# Fitting a nanobody to the strands of PqqD

An exposed β-sheet poses a mixed chemical problem. Its nonpolar side chains reward burial, while its polar groups need new hydrogen-bond partners once water is displaced. Here a nanobody meets such a surface on coenzyme PQQ synthesis protein D (PqqD) from Nitrospirota. All structures and binding effects are computational predictions, with no experimental measurement behind them.

Target sequence: MAADDFIVTLSNQEACMSHAVQVSKEDLMSLSLLVPKQRQDVHSTMLDWESVVLNLSTGRYYTLNPVGALIWNQCQGDRSLAEILESVCREFDVPADQAHRDLMELMRHLEEEGLLHIERR

Starting nanobody: QVQLVETGGGLVQPGGSLRLSCTASGFSSNAHFMTWYRQAPGKQRELVAVIFLADDKTNYTDSVRGRFTISRDNTKNMVYLQMNSLKPEDTAVYYCNVGPNSSWGQGTQVTVSS

Co-folded model of the target and the binder:
Amino acid sequence: MAADDFIVTLSNQEACMSHAVQVSKEDLMSLSLLVPKQRQDVHSTMLDWESVVLNLSTGRYYTLNPVGALIWNQCQGDRSLAEILESVCREFDVPADQAHRDLMELMRHLEEEGLLHIERR
Amino acid sequence: QVQLVETGGGLVQPGGSLRLSCTASGFSSNAHFMTWYRQAPGKQRELVAVIFLADDKTNYTDSVRGRFTISRDNTKNMVYLQMNSLKPEDTAVYYCNVGPNSSWGQGTQVTVSS
Repeated sequence: MAADDFIVTLSNQEACMSHAVQVSKEDLMSLSLLVPKQRQDVHSTMLDWESVVLNLSTGRYYTLNPVGALIWNQCQGDRSLAEILESVCREFDVPADQAHRDLMELMRHLEEEGLLHIERR
Repeated sequence: QVQLVETGGGLVQPGGSLRLSCTASGFSSNAHFMTWYRQAPGKQRELVAVIFLADDKTNYTDSVRGRFTISRDNTKNMVYLQMNSLKPEDTAVYYCNVGPNSSWGQGTQVTVSS
């Protein structure tokens, strides 16, 4: 079984702190209904601002860059994607619309790989 | 580049024990976990055991839980697999890994037969 590397790429990771959120009210309302939660058979650790996530059922593992690690650590079933998006924009200097697109792409990939589940409220 | 050398395999009767050792070199301080995988003929390589380097927490696939113990010696970059109560279905080539890393060693053969 091969180990898989999976890295979240957000533009301008080294840039300064970001400006106001530039995501439509309709998109924010949709994100507020989506709550991600890590699956029980997944284990992760953080080192040097990156996370490594291991799927214990498949034996595959993935690496997440600092932005992905921030997102992943908040996927505990207790906050929405809107709240997670806000934290990304607060901690990193990225345009909010790009952060939104990259967050959704990461959520799709993590769910496809069996690492988390997204519940709709 | 990571280099992995597995040793300690052999032929053993059912109910017996073996201790596998793995020497890992060439990995960066970015290592997060050490693992054992195994591959039986005609089957996919499967996870057997993992130890996480940040907290030494361990986990095992269900078929070996309670019989196998993973451990490490961080002063020597060594990882071990103590295998007790061996069964014929444990017959496989065993591989260690230090994650994240995509290269593999030659493995060590474990054969459990009467």

Numbering runs sequentially along each chain rather than by an antibody scheme. Every substitution is in the binder, and each trial is compared with the parent sequence, the best design so far.

## CDR2 and CDR3

The first trial looks at V50W in CDR2, and the predicted call is reduced binding. Neither valine nor the bulkier tryptophan yields a reliable pose, so contacts cannot explain the drop. V50 stays.

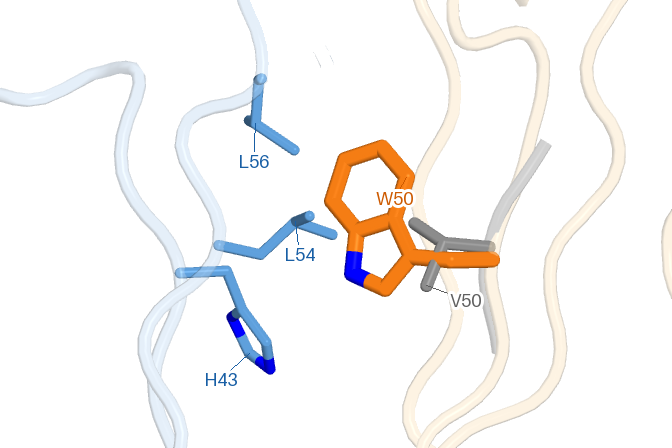
V50W with target H43, L54 and L56, showing the old side chain in gray, the new in orange and target residues in blue. Only one of the repeated predictions is pictured each time, with dashes for its possible hydrogen bonds; only those that persist from model to model count as bonds in the text.

F52D, also in CDR2, renders the binder more potent in the prediction. Where phenylalanine gives no settled pose, aspartate packs against target H43 and hydrogen-bonds to it. A carboxylate suits histidine's polar ring and plausibly fixes the binder's orientation. D52 joins the parent sequence.

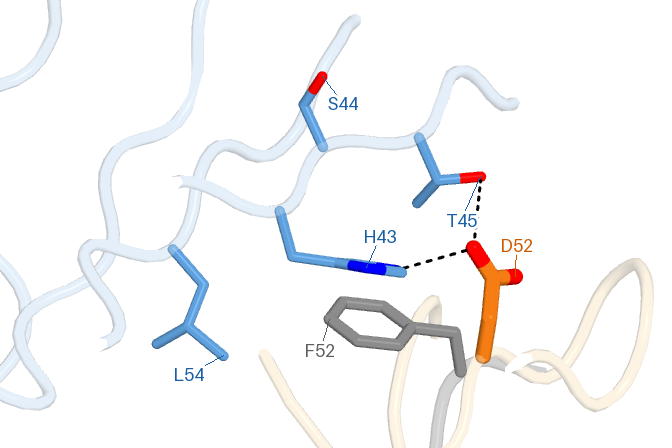
F52D with target H43, S44, T45 and L54.

Predicted binding after P100G in CDR3 is reduced. Proline rests on target V52 and Y61, whereas glycine only grazes Y61. Losing the ring probably costs both nonpolar contact and loop stiffness, and P100 is kept.

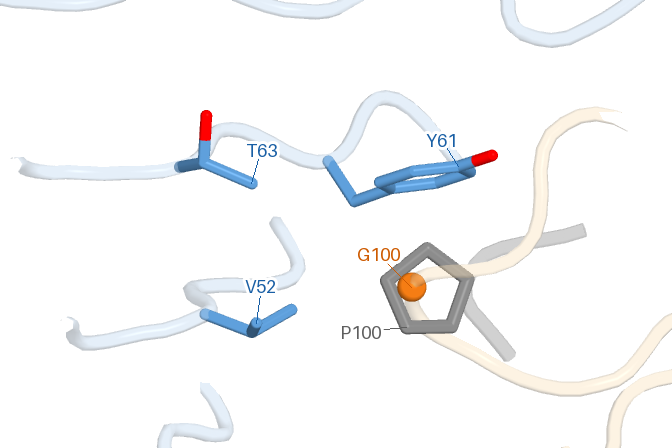
P100G with target V52, Y61 and T63.

With N30S, D52F and G99D together, the binder is predicted to bind far less tightly. The pose becomes uncertain, leaving no dependable counterpart to the light contacts of N30 with target L47 and D48, or of G99 with target Y61. Undoing the aspartate that bonds to target H43 is a likely contributor, although the three effects cannot be separated. None is retained.

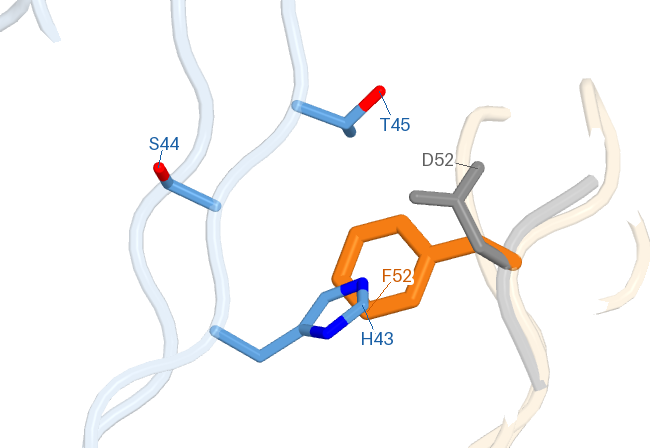
D52F with target H43, S44 and T45, the variant laid onto the earlier design's pose.

For D52M alone, the predicted call is weaker binding. Methionine cannot reproduce aspartate's hydrogen bond to target H43, and again no clear pose emerges. Both nonpolar residues tried here fare worse than aspartate, suggesting that the position needs polarity. D52 remains.

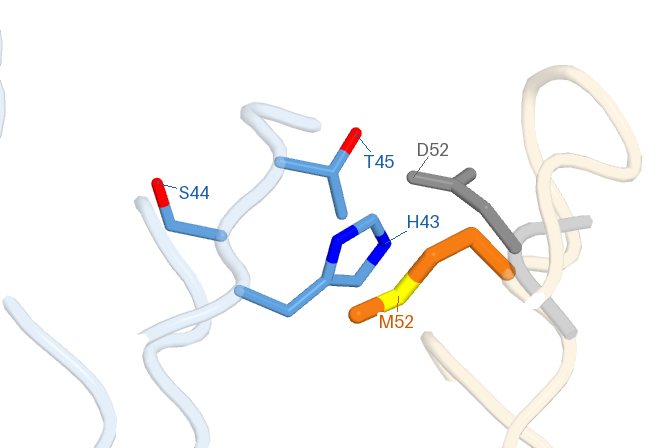
D52M with target H43, S44 and T45.

G99F, N101D and S102D together render the binder far less potent in the model. In the parent sequence, G99 brushes target Y61 and the other two make no lasting contact. The variant has no reliable pose. Aromatic bulk or the adjacent negative charges could disturb CDR3, but the cause is unresolved, and all three are dropped.

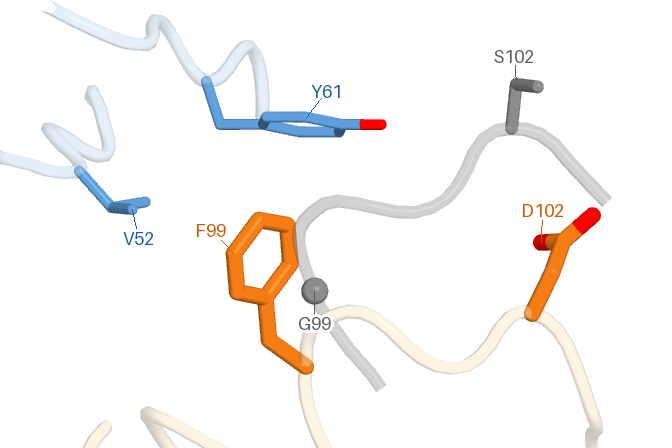
G99F and S102D with target V52 and Y61.

Predicted binding after G99I is improved. Glycine hardly reaches target Y61, while isoleucine packs against both Y61 and target L54. Its branched hydrocarbon appears to cover a nonpolar patch that glycine leaves open. I99 is carried forward.

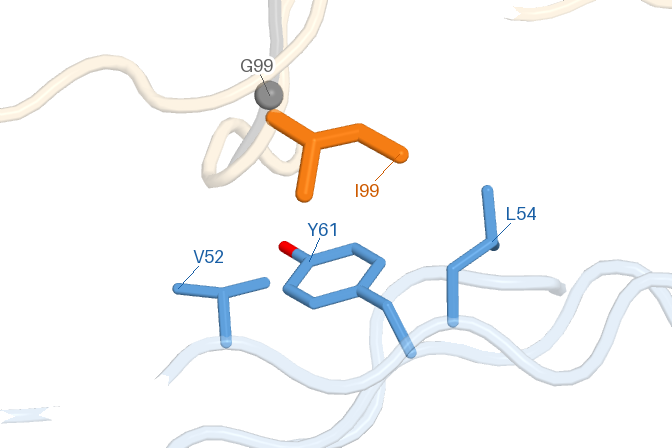
G99I with target V52, L54 and Y61.

## CDR1 and its neighboring loops

With S29T in CDR1, the binder is predicted to bind about as tightly. Both residues merely skim target L47, so the added methyl group seems to find little to bury. S29 stays.

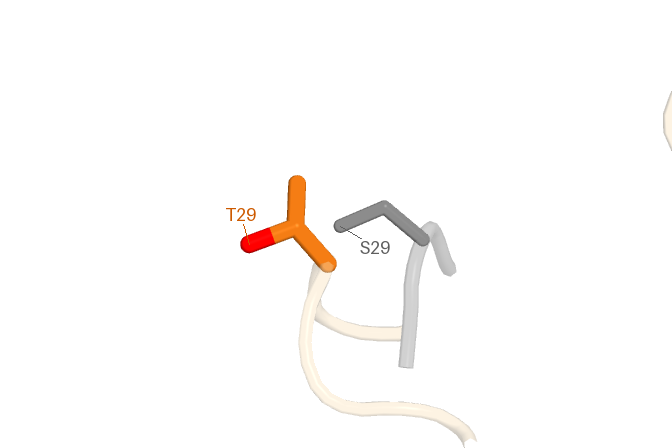
S29T, with no target residue close enough to be drawn.

For F33R in CDR1, the predicted call is sharply reduced binding. Phenylalanine lies across target H43, S44, T45 and V52, and with arginine the model finds no dependable pose. A long, charged side chain probably pays heavily for shedding water in this packed spot. The substitution is rejected.

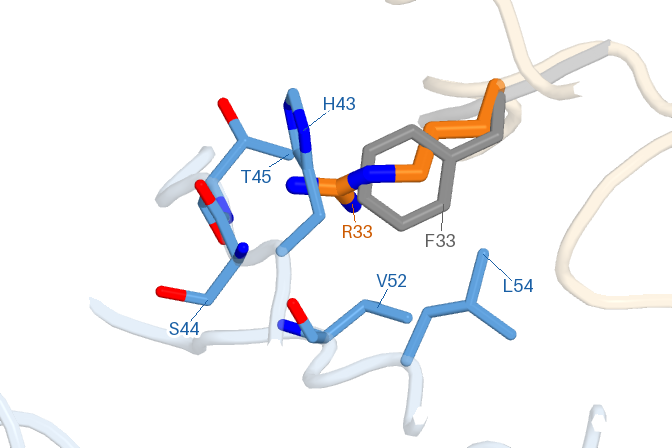
F33R with target H43, S44, T45, V52 and L54, the variant laid onto the earlier design's pose.

P100L renders the binder far less potent in the prediction. Proline packs on target Y61, but leucine leaves the pose undetermined. Since smaller glycine and larger leucine both lose ground, proline's particular shape and backbone constraint probably matter more than greasiness alone. P100 is retained.

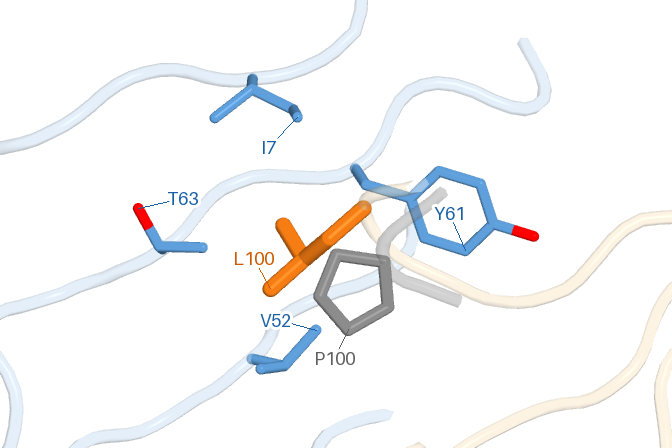
P100L with target I7, V52, Y61 and T63.

Predicted binding after A54F in CDR2 is essentially unchanged. Alanine grazes target T45, whereas phenylalanine reaches target L47 and packs there. Elsewhere, binder P100 gains packing on target V52 while binder I99 loses it on target L54. These shifts may cancel, and the parent sequence keeps A54.

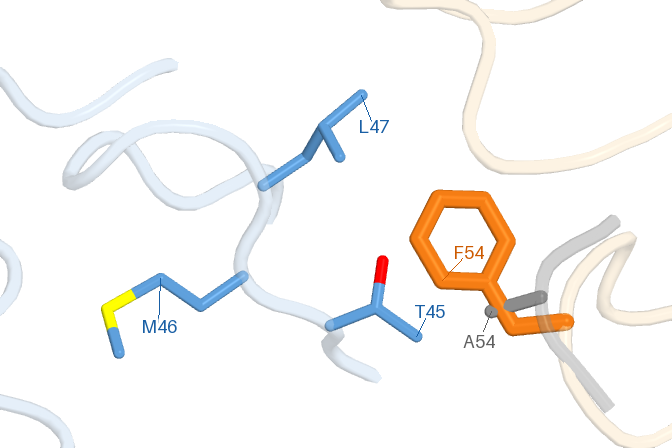
A54F with target T45, M46 and L47.

With S29G, the binder is expected to bind about as tightly as before. Glycine keeps the same faint contact with target L47. Neither enlarging nor removing this side chain matters much, suggesting a peripheral position, and S29 remains.

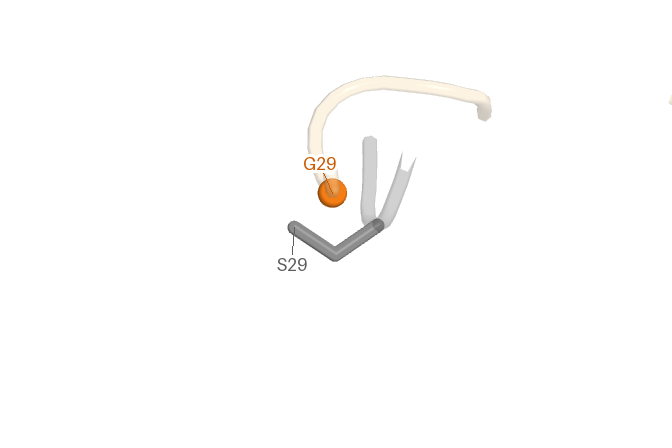
S29G, with no target residue close enough to be drawn.

For N30A in CDR1, the predicted call is no real change in binding. Asparagine and alanine both touch target L47 only lightly, so the amide appears dispensable. The substitution is not adopted.

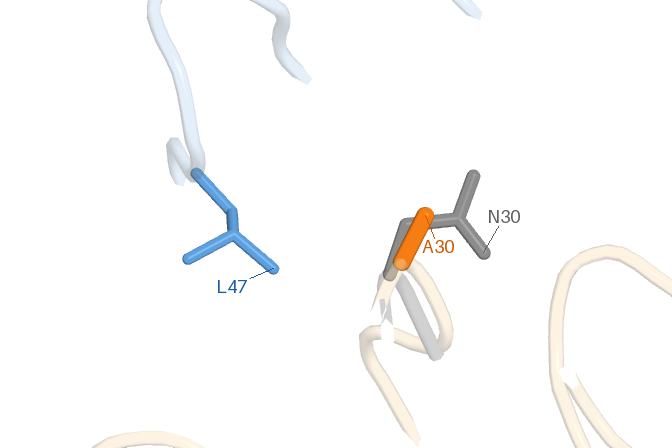
N30A with target L47.

A31V, next along the loop, leaves the binder neither more nor less potent in the model. Alanine's slight contact with target L47 gives way to no consistent contact for valine. Extra hydrocarbon presumably offers little unless it meets the target, and A31 stays.

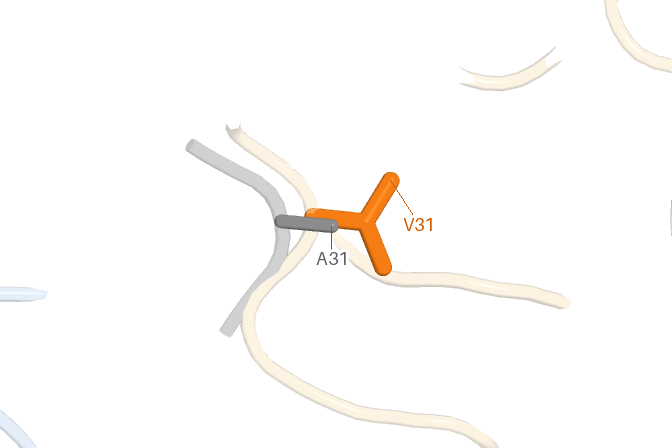
A31V, with no target residue close enough to be drawn.

## The loops facing the target strands

Predicted binding after N30Q and F33L together is improved. Glutamine retains asparagine's glancing contact with target L47 and adds one with target E50. Leucine keeps phenylalanine's packing on target H43 and T45, but trades target S44 and V52 for target L54. Unlike arginine, it remains nonpolar, and it may fit the strands more snugly than a flat ring. Neither substitution is tested alone, so the gain belongs to the pair, and both enter the parent sequence.

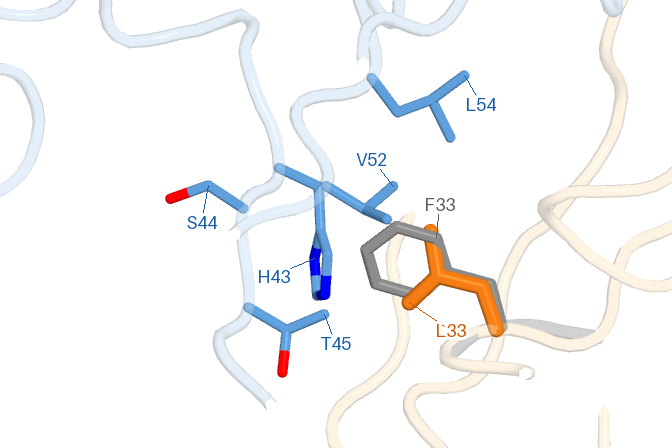
F33L with target H43, S44, T45, V52 and L54.

With H32I in CDR1 and A54L and K57R in CDR2, the binder is predicted to bind more tightly. Isoleucine covers the same target T45, L47 and V52 as histidine, offering this largely nonpolar patch a hydrocarbon surface. Binder position 54 goes from brushing target T45 to packing on target L47. Where lysine only skims target H43, arginine lies against it and hydrogen-bonds to the backbone of target S44. Binder L33 meanwhile loses its packing on target T45.

All three are carried forward, with the credit shared. The earlier A54F also reaches target L47 without a predicted gain, so that contact alone may not suffice.

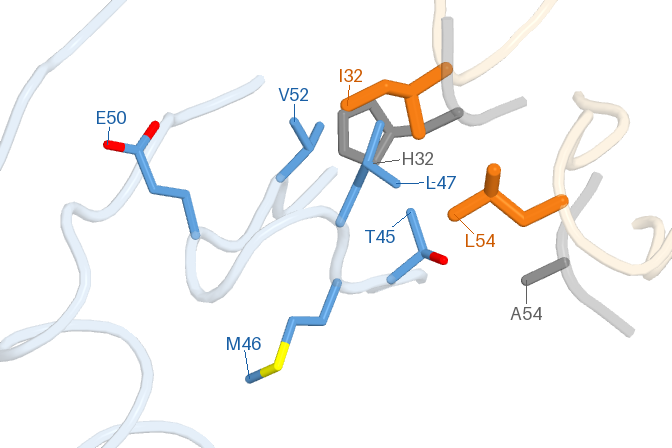
H32I and A54L with target T45, M46, L47, E50 and V52.

For D52A with I99L, the predicted call is greatly reduced binding. Aspartate by now packs against and hydrogen-bonds to both target H43 and T45, which alanine scarcely touches. Leucine packs on target Y61 as isoleucine does. Nearby, binder N59 loses its hydrogen bond to target H43, binder V50 and N59 pack against that histidine, and binder L33 shifts from it to target T45. The broken polar network is the likelier cause, consistent with the other results at position 52, though I99L may contribute. Neither is kept.

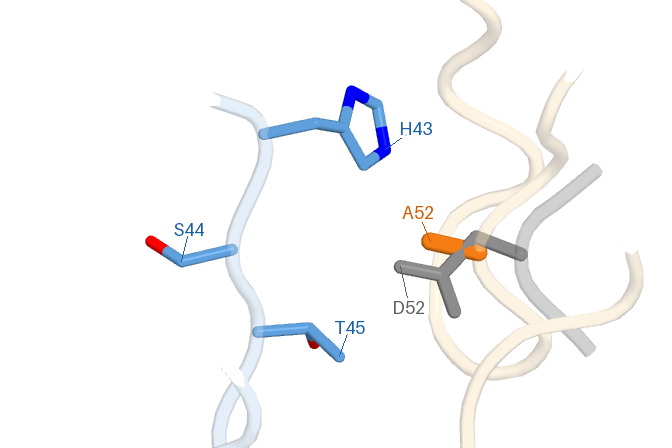
D52A with target H43, S44 and T45.

## The whole interface

The best design carries N30Q, H32I, F33L, F52D, A54L, K57R and G99I. Its predicted binding is far better than that of the starting nanobody, and its interface is modeled with confidence.

Final nanobody: QVQLVETGGGLVQPGGSLRLSCTASGFSSQAILMTWYRQAPGKQRELVAVIDLLDDRTNYTDSVRGRFTISRDNTKNMVYLQMNSLKPEDTAVYYCNVIPNSSWGQGTQVTVSS

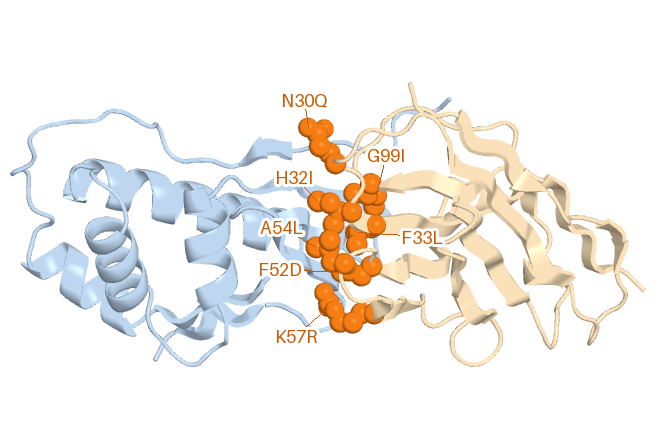
The final complex, with the target pale blue, the binder pale orange and side chains that differ from the start as orange spheres.

The predictions favor a polar anchor surrounded by fitted nonpolar packing. The anchor is binder D52, whose carboxylate hydrogen-bonds to target H43 and T45. Binder N59 adds a hydrogen bond to that histidine, and binder R57 one to the backbone of target S44.

Around it, the favored design uses aliphatic side chains: I32 on target T45, L47 and V52, L33 on target H43 and L54, V50 on target L54, and binder L54 on target L47. Target Y61 is met by I99, the rigid P100 and a backbone hydrogen bond from N101. The framework contributes too, with binder L47 on target L54, L56 and G59, Y37 hydrogen-bonding to the backbone of target G59, and W104 on target M1.

The predictions argue against nonpolar replacements for binder D52, arginine at 33, and exchanging P100 for glycine or leucine. Tryptophan at 50 is also disfavored, though tested only before the pose settles. Single substitutions at binder positions 29 to 31 offer little, so the best prospects lie in preserving the anchor and refining the packing beside it.